The target is a DnaA N-terminal domain-containing protein from an unclassified Methylobacterium.

Target sequence: MHVDESVSGGGGSGGGNGSTEAAAAWGRVKRRLRAELGEDVFASWFARLELDCVVGGTARLTVPTRFLKSWIESHYLDRVLNTFKAEVEEIGRIEVGVRGTTAPVRPTRSRRHASLTLS

Starting nanobody (VHH) sequence: DVQLVESGGGLVQPGGSLRLSCAYSGSISGDYSFDWYRQAPGKERELVAGIMVLRDISADSTNYADSVKGRFTISRDSAKNTVYLQMNSLKPEDTAVYYCNALIDVDDEVYSYWGQGTQVTVSS

Modelled complex:
């Protein structure tokens, strides 16, 4: 049985409010990014970005499509990371996954979708 | 397979204007974006402006780097298969090679395409 019980919110009883704190911090991050990026960007696609979990200094976010994953990884990853670090100091990495897909491969490889062939 | 060709670069005085074009071949039926990047000598490539089109949302989403907001405008004309960057109030700091980049979703696969670039020089 390969039910990856992605432990949706599984940290509720563990280390005292970890998931609650992360959710509150994510709310503050979204408010900052909404103000910074503008309502049009936020309402169009950024609002579709959801926090899945925070484990070991990594915040895992999810989006509904592979296109949005590629877009965010190419253009916004550093901004999201820096904003999240301002709210939760121990966050050192952002990972983006795709919701509702049977993506066959781990996305641990380098992101090559916006490969630049110019040197 | 999509090919991108940038045009419209050149030499312009400070305060002047240029309009860059990114013409693309083929048709795009899925989600896509077109971005303008620029790279000045000795600097990292930076995003200048982007336009993103999601098939389930009728309005285009545009974004701009802070350094160009209010001066540059990205737009598209799908009938002509072209994305434009209108650059007004140009400054010497805008001098760079400008690149068009497309990200295109085809059957849940994402493809990236780059043009060869067009030089913009802002100098008195």
């Amino acid at each position: 049985m390969h039910v990856d019980e992605s432990v949706s919110g599984g940290g509720g009883s563990g280390g005292g409010n970890g998931s609650t704190e992360a959710a509150a911090a994510w709310g503050r991050v979204k408010r900052r990014l909404r103000a910074e990026l503008g309502e049009d960007v936020f309402a169009s696609w950024f609002a579709r970005l959801e926090l899945d979990c925070v484990v070991g200094g990594t915040a895992r976010l999810t989006v509904p499509t592979r296109f949005l994953k590629s877009w965010i990884e190419s253009h916004y990853l550093d901004r999201v990371l820096n904003t999240f670090k301002a709210e939760v100091e121990e966050i050192g990495r952002i990972e983006v996954g795709v919701r509702g897909t049977t993506a066959p491969v781990r996305p641990t490889r380098s992101r090559r979708h916006a490969s630049l062939t110019l040197s | 397979d999509v090919q991108l060709v940038e045009s419209g670069g050149g030499l312009v005085q400070p305060g002047g204007s240029l309009r860059l074009s990114c013409a693309y071949s083929g048709s795009i039926s899925g989600d896509y974006s077109f971005d303008w990047y620029r790279q000045a000598p000795g600097k990292e490539r930076e995003l200048v402006a982007g336009i993103m089109v999601l098939r389930d949302i009728s309005a285009d989403s545009t974004n701009y780097a802070d350094s160009v907001k209010g001066r540059f405008t990205i737009s598209r004309d799908s009938a002509k298969n072209t994305v434009y960057l209108q650059m007004n109030s140009l400054k010497p700091e805008d001098t760079a090679v400008y690149y068009c980049n497309a990200l295109i979703d085809v059957d849940d696969e994402v493809y990236s395409y780059w043009g060869q670039g067009t030089q913009v020089t802002v100098s008195s």

All structures are computer models, and the effects on binding are predicted from them rather than measured.

## Design 1

The binder, numbered sequentially like the target, receives p.Tyr32Lys in CDR1 and p.Ser112Ala in CDR3. Tyr32 grazes target Phe67, while Ser112 has no stable contact. With these replacements, predicted association seems to hold, and the starting nanobody remains the current lead. Lys32 still grazes Phe67, and a shifted pose adds a salt bridge from binder Glu109 to target Arg66, without evident net benefit.

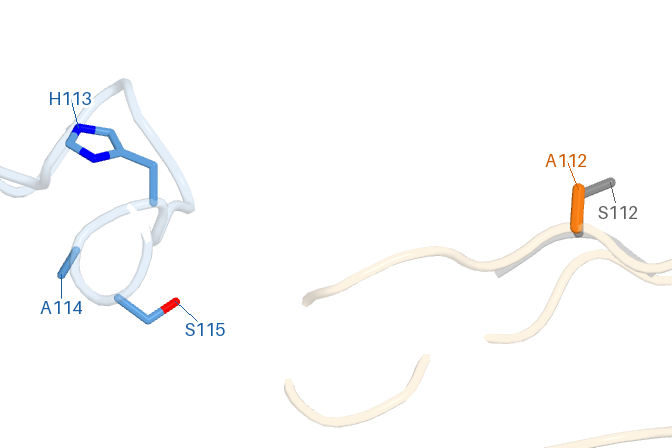
Replacement p.Ser112Ala (old side chain gray, new orange) is shown with target His113, Ala114 and Ser115 (blue). Dashes in these pictures mark polar contacts in a single prediction; the text counts only contacts that most of the models share.

## Design 2

Replacements p.Ser33Ile and p.Val110Tyr alter a CDR1 serine lying against target Trp71 and a CDR3 valine touching target Arg66, Phe67 and Ser70. This variant is predicted to bind less favorably than the current lead and is dropped. Ile33 adds contact with Phe67, but Tyr110 loses Ser70, and CDR2 loses contacts with target Arg48. The added bulk may drive the accompanying shift in pose.

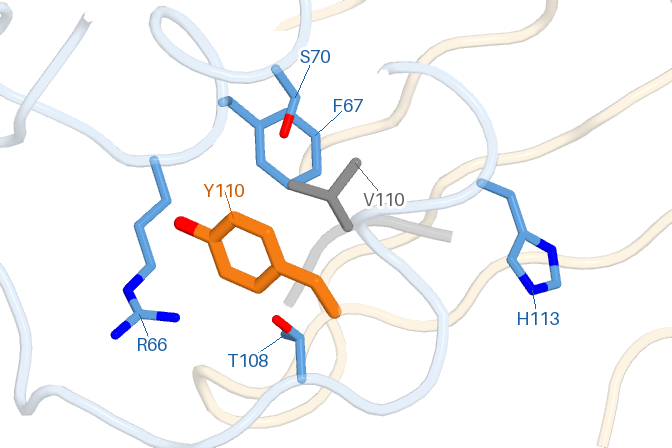
Replacement p.Val110Tyr is shown with target Arg66, Phe67 and Ser70.

## Design 3

Here p.Ile57Glu, at a CDR2 position touching target Ser44 and Arg48, accompanies p.Ser112Lys. Predicted binding holds, and the lead is unchanged. Glu57 forms a salt bridge with Arg48 but leaves Ser44, while Lys112 brushes target Ser74. The charge pair may merely offset the lost packing.

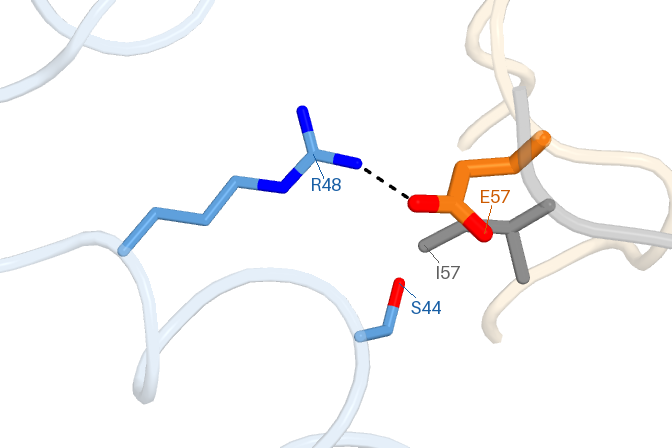
Replacement p.Ile57Glu is shown with target Ser44 and Arg48.

## Design 4

This design combines p.Tyr32Gly with p.Met52Trp, at a CDR2 methionine nestled among target Trp45, Phe67, Leu68 and Trp71. The pair is predicted to render the binder far less sticky and is discarded. No reliable pose emerges. A rigid indole may not fit where flexible methionine does, although glycine could also loosen CDR1.

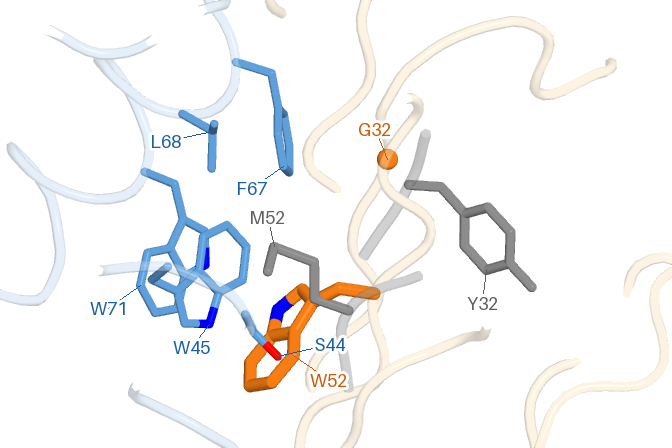
Replacements p.Met52Trp and p.Tyr32Gly are shown with target Trp45, Phe67, Leu68 and Trp71.

## Design 5

Replacement p.Leu54Arg changes a CDR2 leucine resting on target Phe67 and Leu68, alongside p.Ser112Pro. There is reason to expect much weaker binding, so neither is kept. The binder cannot be placed with confidence. A charge beside hydrophobic residues, or proline's constraint on the CDR3 backbone, could be responsible.

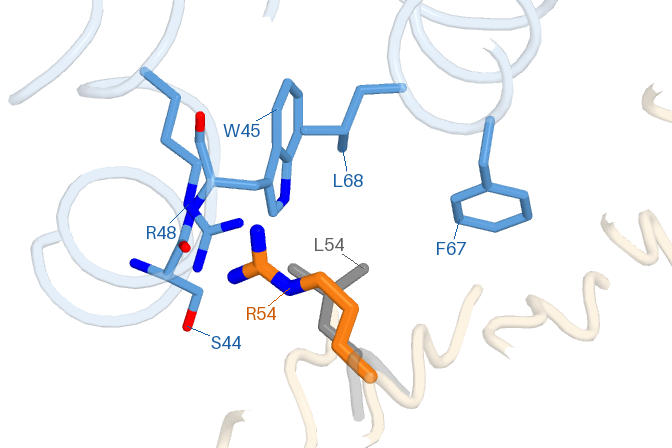
Replacement p.Leu54Arg, overlaid on the earlier design's pose, is shown with target Arg48, Phe67 and Leu68.

## Design 6

Replacement p.Met52Trp returns with p.Leu103Val, which shortens a CDR3 side chain touching target Trp71. Predicted association seems to deteriorate sharply, and the lead stands. The pose is again uncertain. Tryptophan at position 52, shared with Design 4, is a plausible cause, though neither design isolates it.

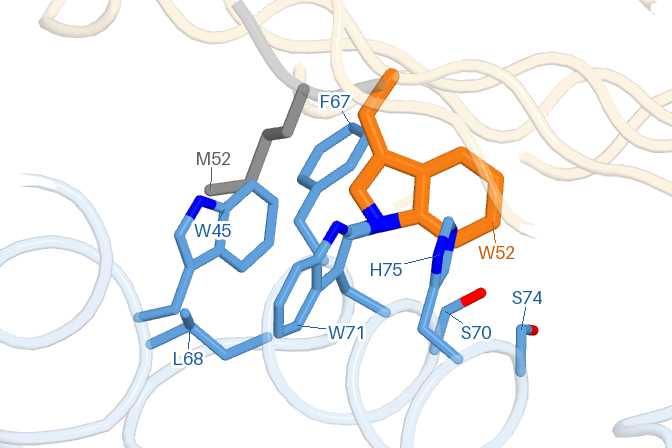
Replacement p.Met52Trp is shown with target Trp45, Phe67, Leu68 and Trp71.

## Design 7

Replacements p.Ile57Gln and p.Ser112Val exchange the isoleucine against target Ser44 and Arg48 and the unengaged CDR3 serine. The variant is predicted to bind less favorably than the current lead and is set aside. Gln57 makes no lasting contact, and Val112 only skims target Ser74, His113 and Leu116. As the pose moves, binder Ser33 and Met52 lose target Trp71, which may explain the decline.

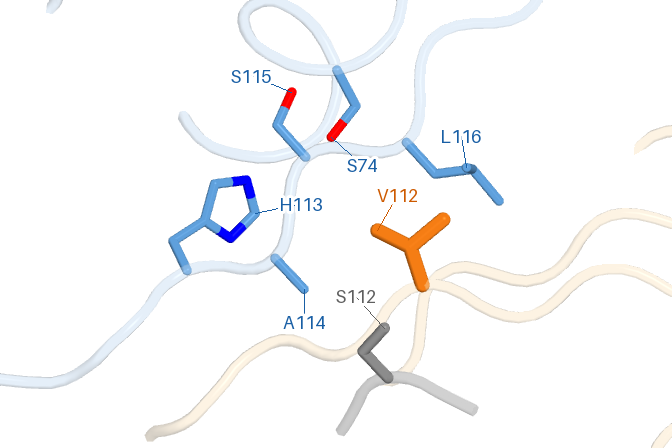
Replacement p.Ser112Val is shown with target Ser74, His113 and Leu116.

## Design 8

Here p.Gly26Ser, at a CDR1 position without stable contacts, joins p.Ile57Tyr, beside target Ser44 and Arg48. Predicted binding improves, and this design becomes the current lead. Tyr57 lies against target Ala43 and Ser44, while Ser26 remains unengaged. In the shifted pose, framework Asn63 hydrogen-bonds to target His75 and touches target Tyr76. The broad ring may suit the small helical residues beneath it, but the two replacements are not separated here.

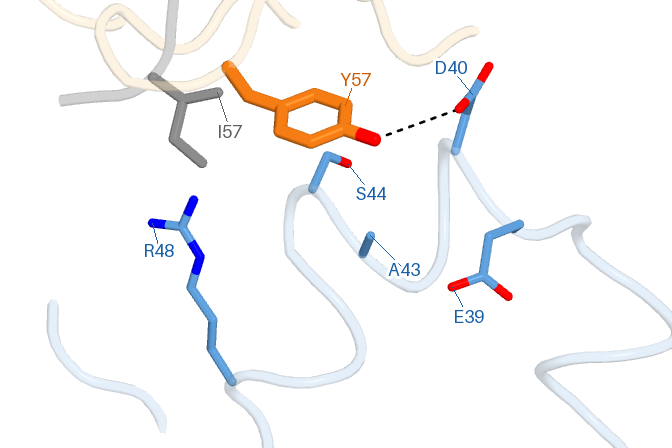
Replacement p.Ile57Tyr is shown with target Ala43, Ser44 and Arg48.

## Design 9

The single replacement p.Tyr57Glu removes the ring that contacts target Ala43 and Ser44. It is expected to render the binder less sticky, so tyrosine stays. Glu57 forms a salt bridge with target Arg48, but the pose shifts and binder Asn63 loses its hydrogen bond to target His75. Tyrosine apparently supports a better overall arrangement than the charge pair does.

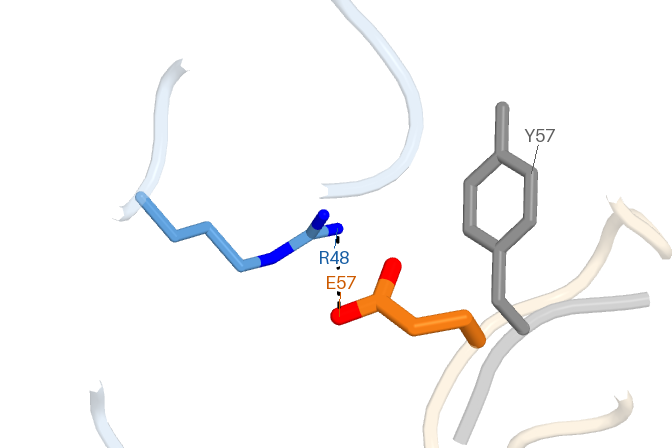
Replacement p.Tyr57Glu is shown with target Arg48, the old binder overlaid on the new pose.

## Design 10

Replacement p.Gly30Met alters a CDR1 glycine with no persistent target contact. There is reason to expect stronger binding, and Met30 is carried forward. It makes no persistent contact either, and the pose shifts, breaking the salt bridge between binder Asp56 and target Arg48. The contacts do not explain the gain; reduced loop flexibility is one possibility.

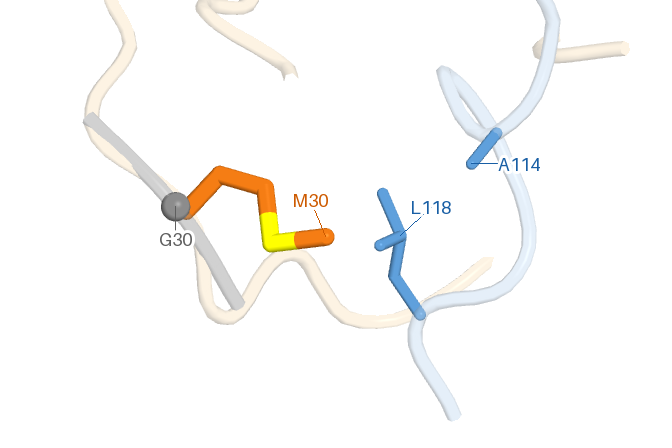
Replacement p.Gly30Met is shown with target Ala114 and Leu118, the old binder overlaid on the new pose.

## Design 11

Replacement p.Val110Arg changes the CDR3 valine lying against target Arg66 and Phe67. Predicted association seems to deteriorate severely, and valine is retained. No dependable pose is found. A long, positive side chain probably repels Arg66 and sacrifices compact hydrophobic packing.

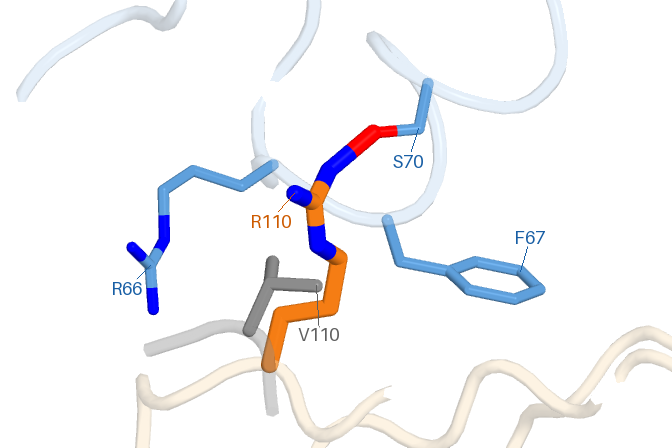
Replacement p.Val110Arg is shown with target Arg66, Phe67 and Ser70.

## Design 12

In CDR2, p.Leu54Ile and p.Tyr57Phe alter two residues touching target Ser44, with Leu54 also touching target Phe67. The modelled variant binds far less favorably than the current lead and is rejected. In a shifted pose, Ile54 keeps only Phe67, while Phe57 meets target Ser44, Trp45 and Arg48. Either the altered branching or the missing hydroxyl could matter, conservative as both changes look.

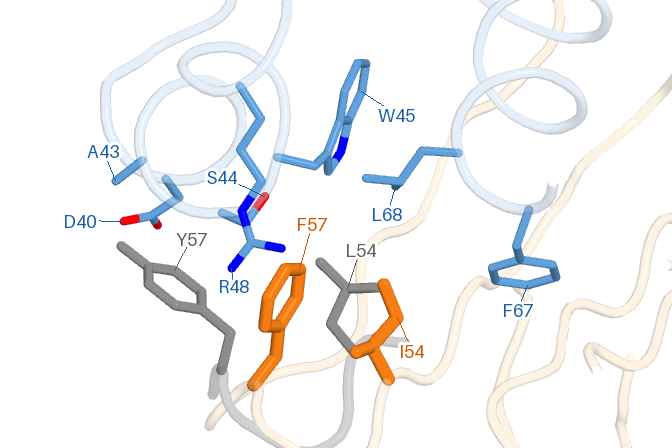
Replacements p.Tyr57Phe and p.Leu54Ile are shown with target Ser44, Trp45, Arg48 and Phe67.

## Design 13

Replacements p.Tyr57Leu and p.Tyr111Leu remove the ring on target Ser44 and a CDR3 ring that grazes target Arg111. Predicted binding worsens greatly, and both tyrosines stay. Leu57 touches target Ser44 and Arg48, while Leu111 has no stable partner. The binder repositions, its Ser33 losing target Phe67 and Trp71 and its Leu47 losing target His75. These losses may outweigh gains such as the restored salt bridge from binder Asp56.

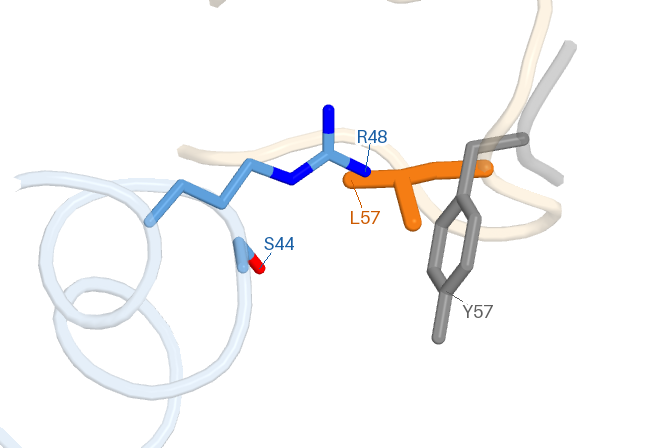
Replacement p.Tyr57Leu is shown with target Ser44 and Arg48, the old binder overlaid on the new pose.

## Design 14

The reversion p.Met30Gly accompanies p.Met52Arg, at the methionine contacting target Trp45, Phe67, Leu68 and Trp71. The pair is predicted to render the binder far less sticky and is not kept. The model gives no trustworthy pose. Burying a charge in this hydrophobic cluster is probably costly, and the benefit of Met30 is also surrendered.

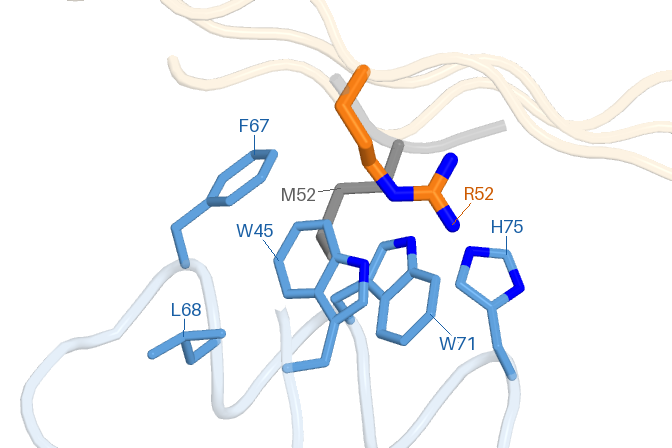
Replacement p.Met52Arg is shown with target Trp45, Phe67, Leu68 and Trp71.

## Design 15

Replacements p.Tyr32Val and p.Tyr113Phe affect the CDR1 tyrosine brushing target Phe67 and a CDR3 tyrosine without stable contacts. Weaker binding is expected, so the lead is unchanged. Although the pose shifts, Val32 still brushes Phe67 and Phe113 remains unengaged, so the contacts leave the loss unexplained.

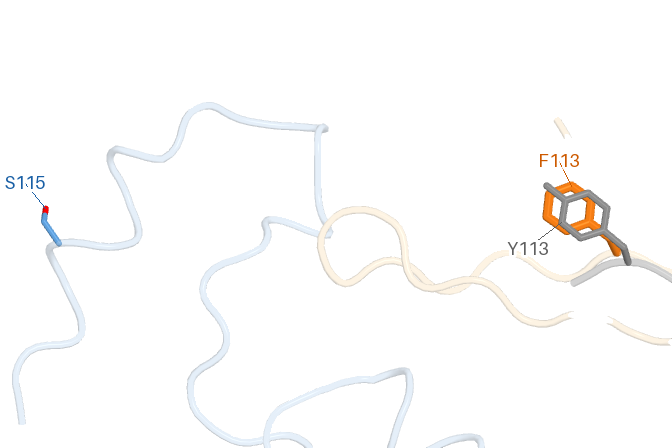
Replacement p.Tyr113Phe is shown with target Ser115.

## Design 16

Here p.Phe34Met changes a CDR1 residue with no lasting target contact, and p.Ala59Thr changes a CDR2 residue touching target Asp40. Predicted association seems to improve, and both replacements are kept. Met34 remains unengaged and Thr59 still touches Asp40, so the contacts offer no clear explanation. Threonine may better suit its polar neighbor, or methionine may adjust the binder's internal packing.

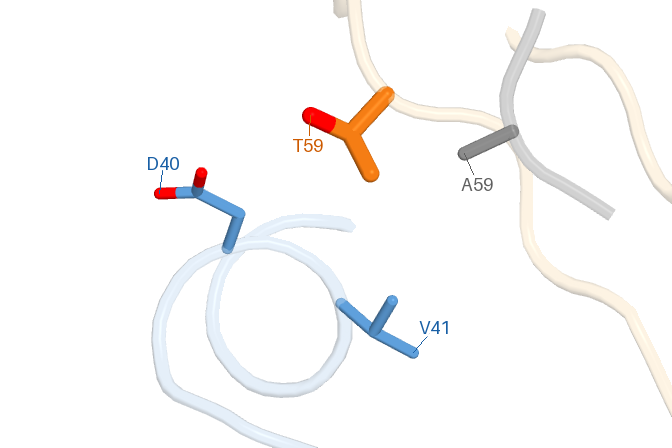
Replacement p.Ala59Thr is shown with target Asp40 and Val41.

## Resulting binder and target preferences

Design 16 is the best overall, carrying p.Gly26Ser, p.Gly30Met, p.Phe34Met, p.Ile57Tyr and p.Ala59Thr. Its predicted binding is far better than that of the starting nanobody, and its interface is modelled with confidence.

Final sequence: DVQLVESGGGLVQPGGSLRLSCAYSSSISMDYSMDWYRQAPGKERELVAGIMVLRDYSTDSTNYADSVKGRFTISRDSAKNTVYLQMNSLKPEDTAVYYCNALIDVDDEVYSYWGQGTQVTVSS

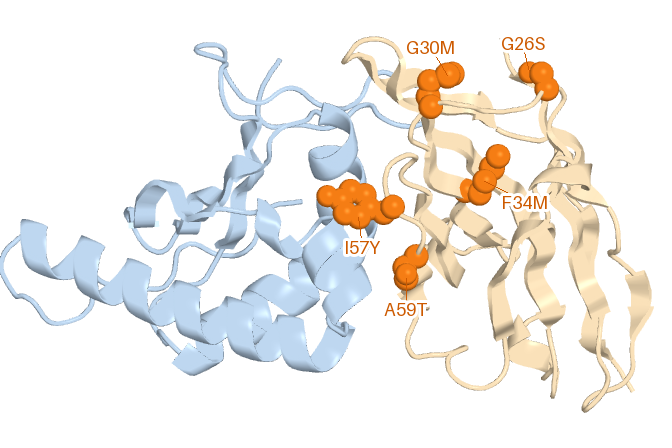
The final complex shows the target in pale blue and the binder in pale orange, with side chains differing from the start as orange spheres.

The predictions favor a binder that covers the target's hydrophobic cluster of Trp45, Phe67, Leu68 and Trp71. Binder Met52 touches the whole cluster, while binder Asp31, Ser33, Leu54, Asp105 and Val110 surround Phe67. Hydrogen bonds border this core, linking binder Asp35 and Asn63 to target His75, binder Asn63 to target Arg79, and binder Ser61 to target Trp45.

The favored binder side chains are flexible, nonpolar methionine at 52, leucine at 54, compact valine at 110, and tyrosine at 57 against target Ser44. Methionine at 30 helps without a stable contact, and Met34 and Thr59 are favored as a pair. The predictions argue against arginine at 110 and, less certainly because the replacements come in pairs, against bulk or charge at 52 and arginine or isoleucine at 54. They give no reason to trade packing for salt bridges to target Arg48.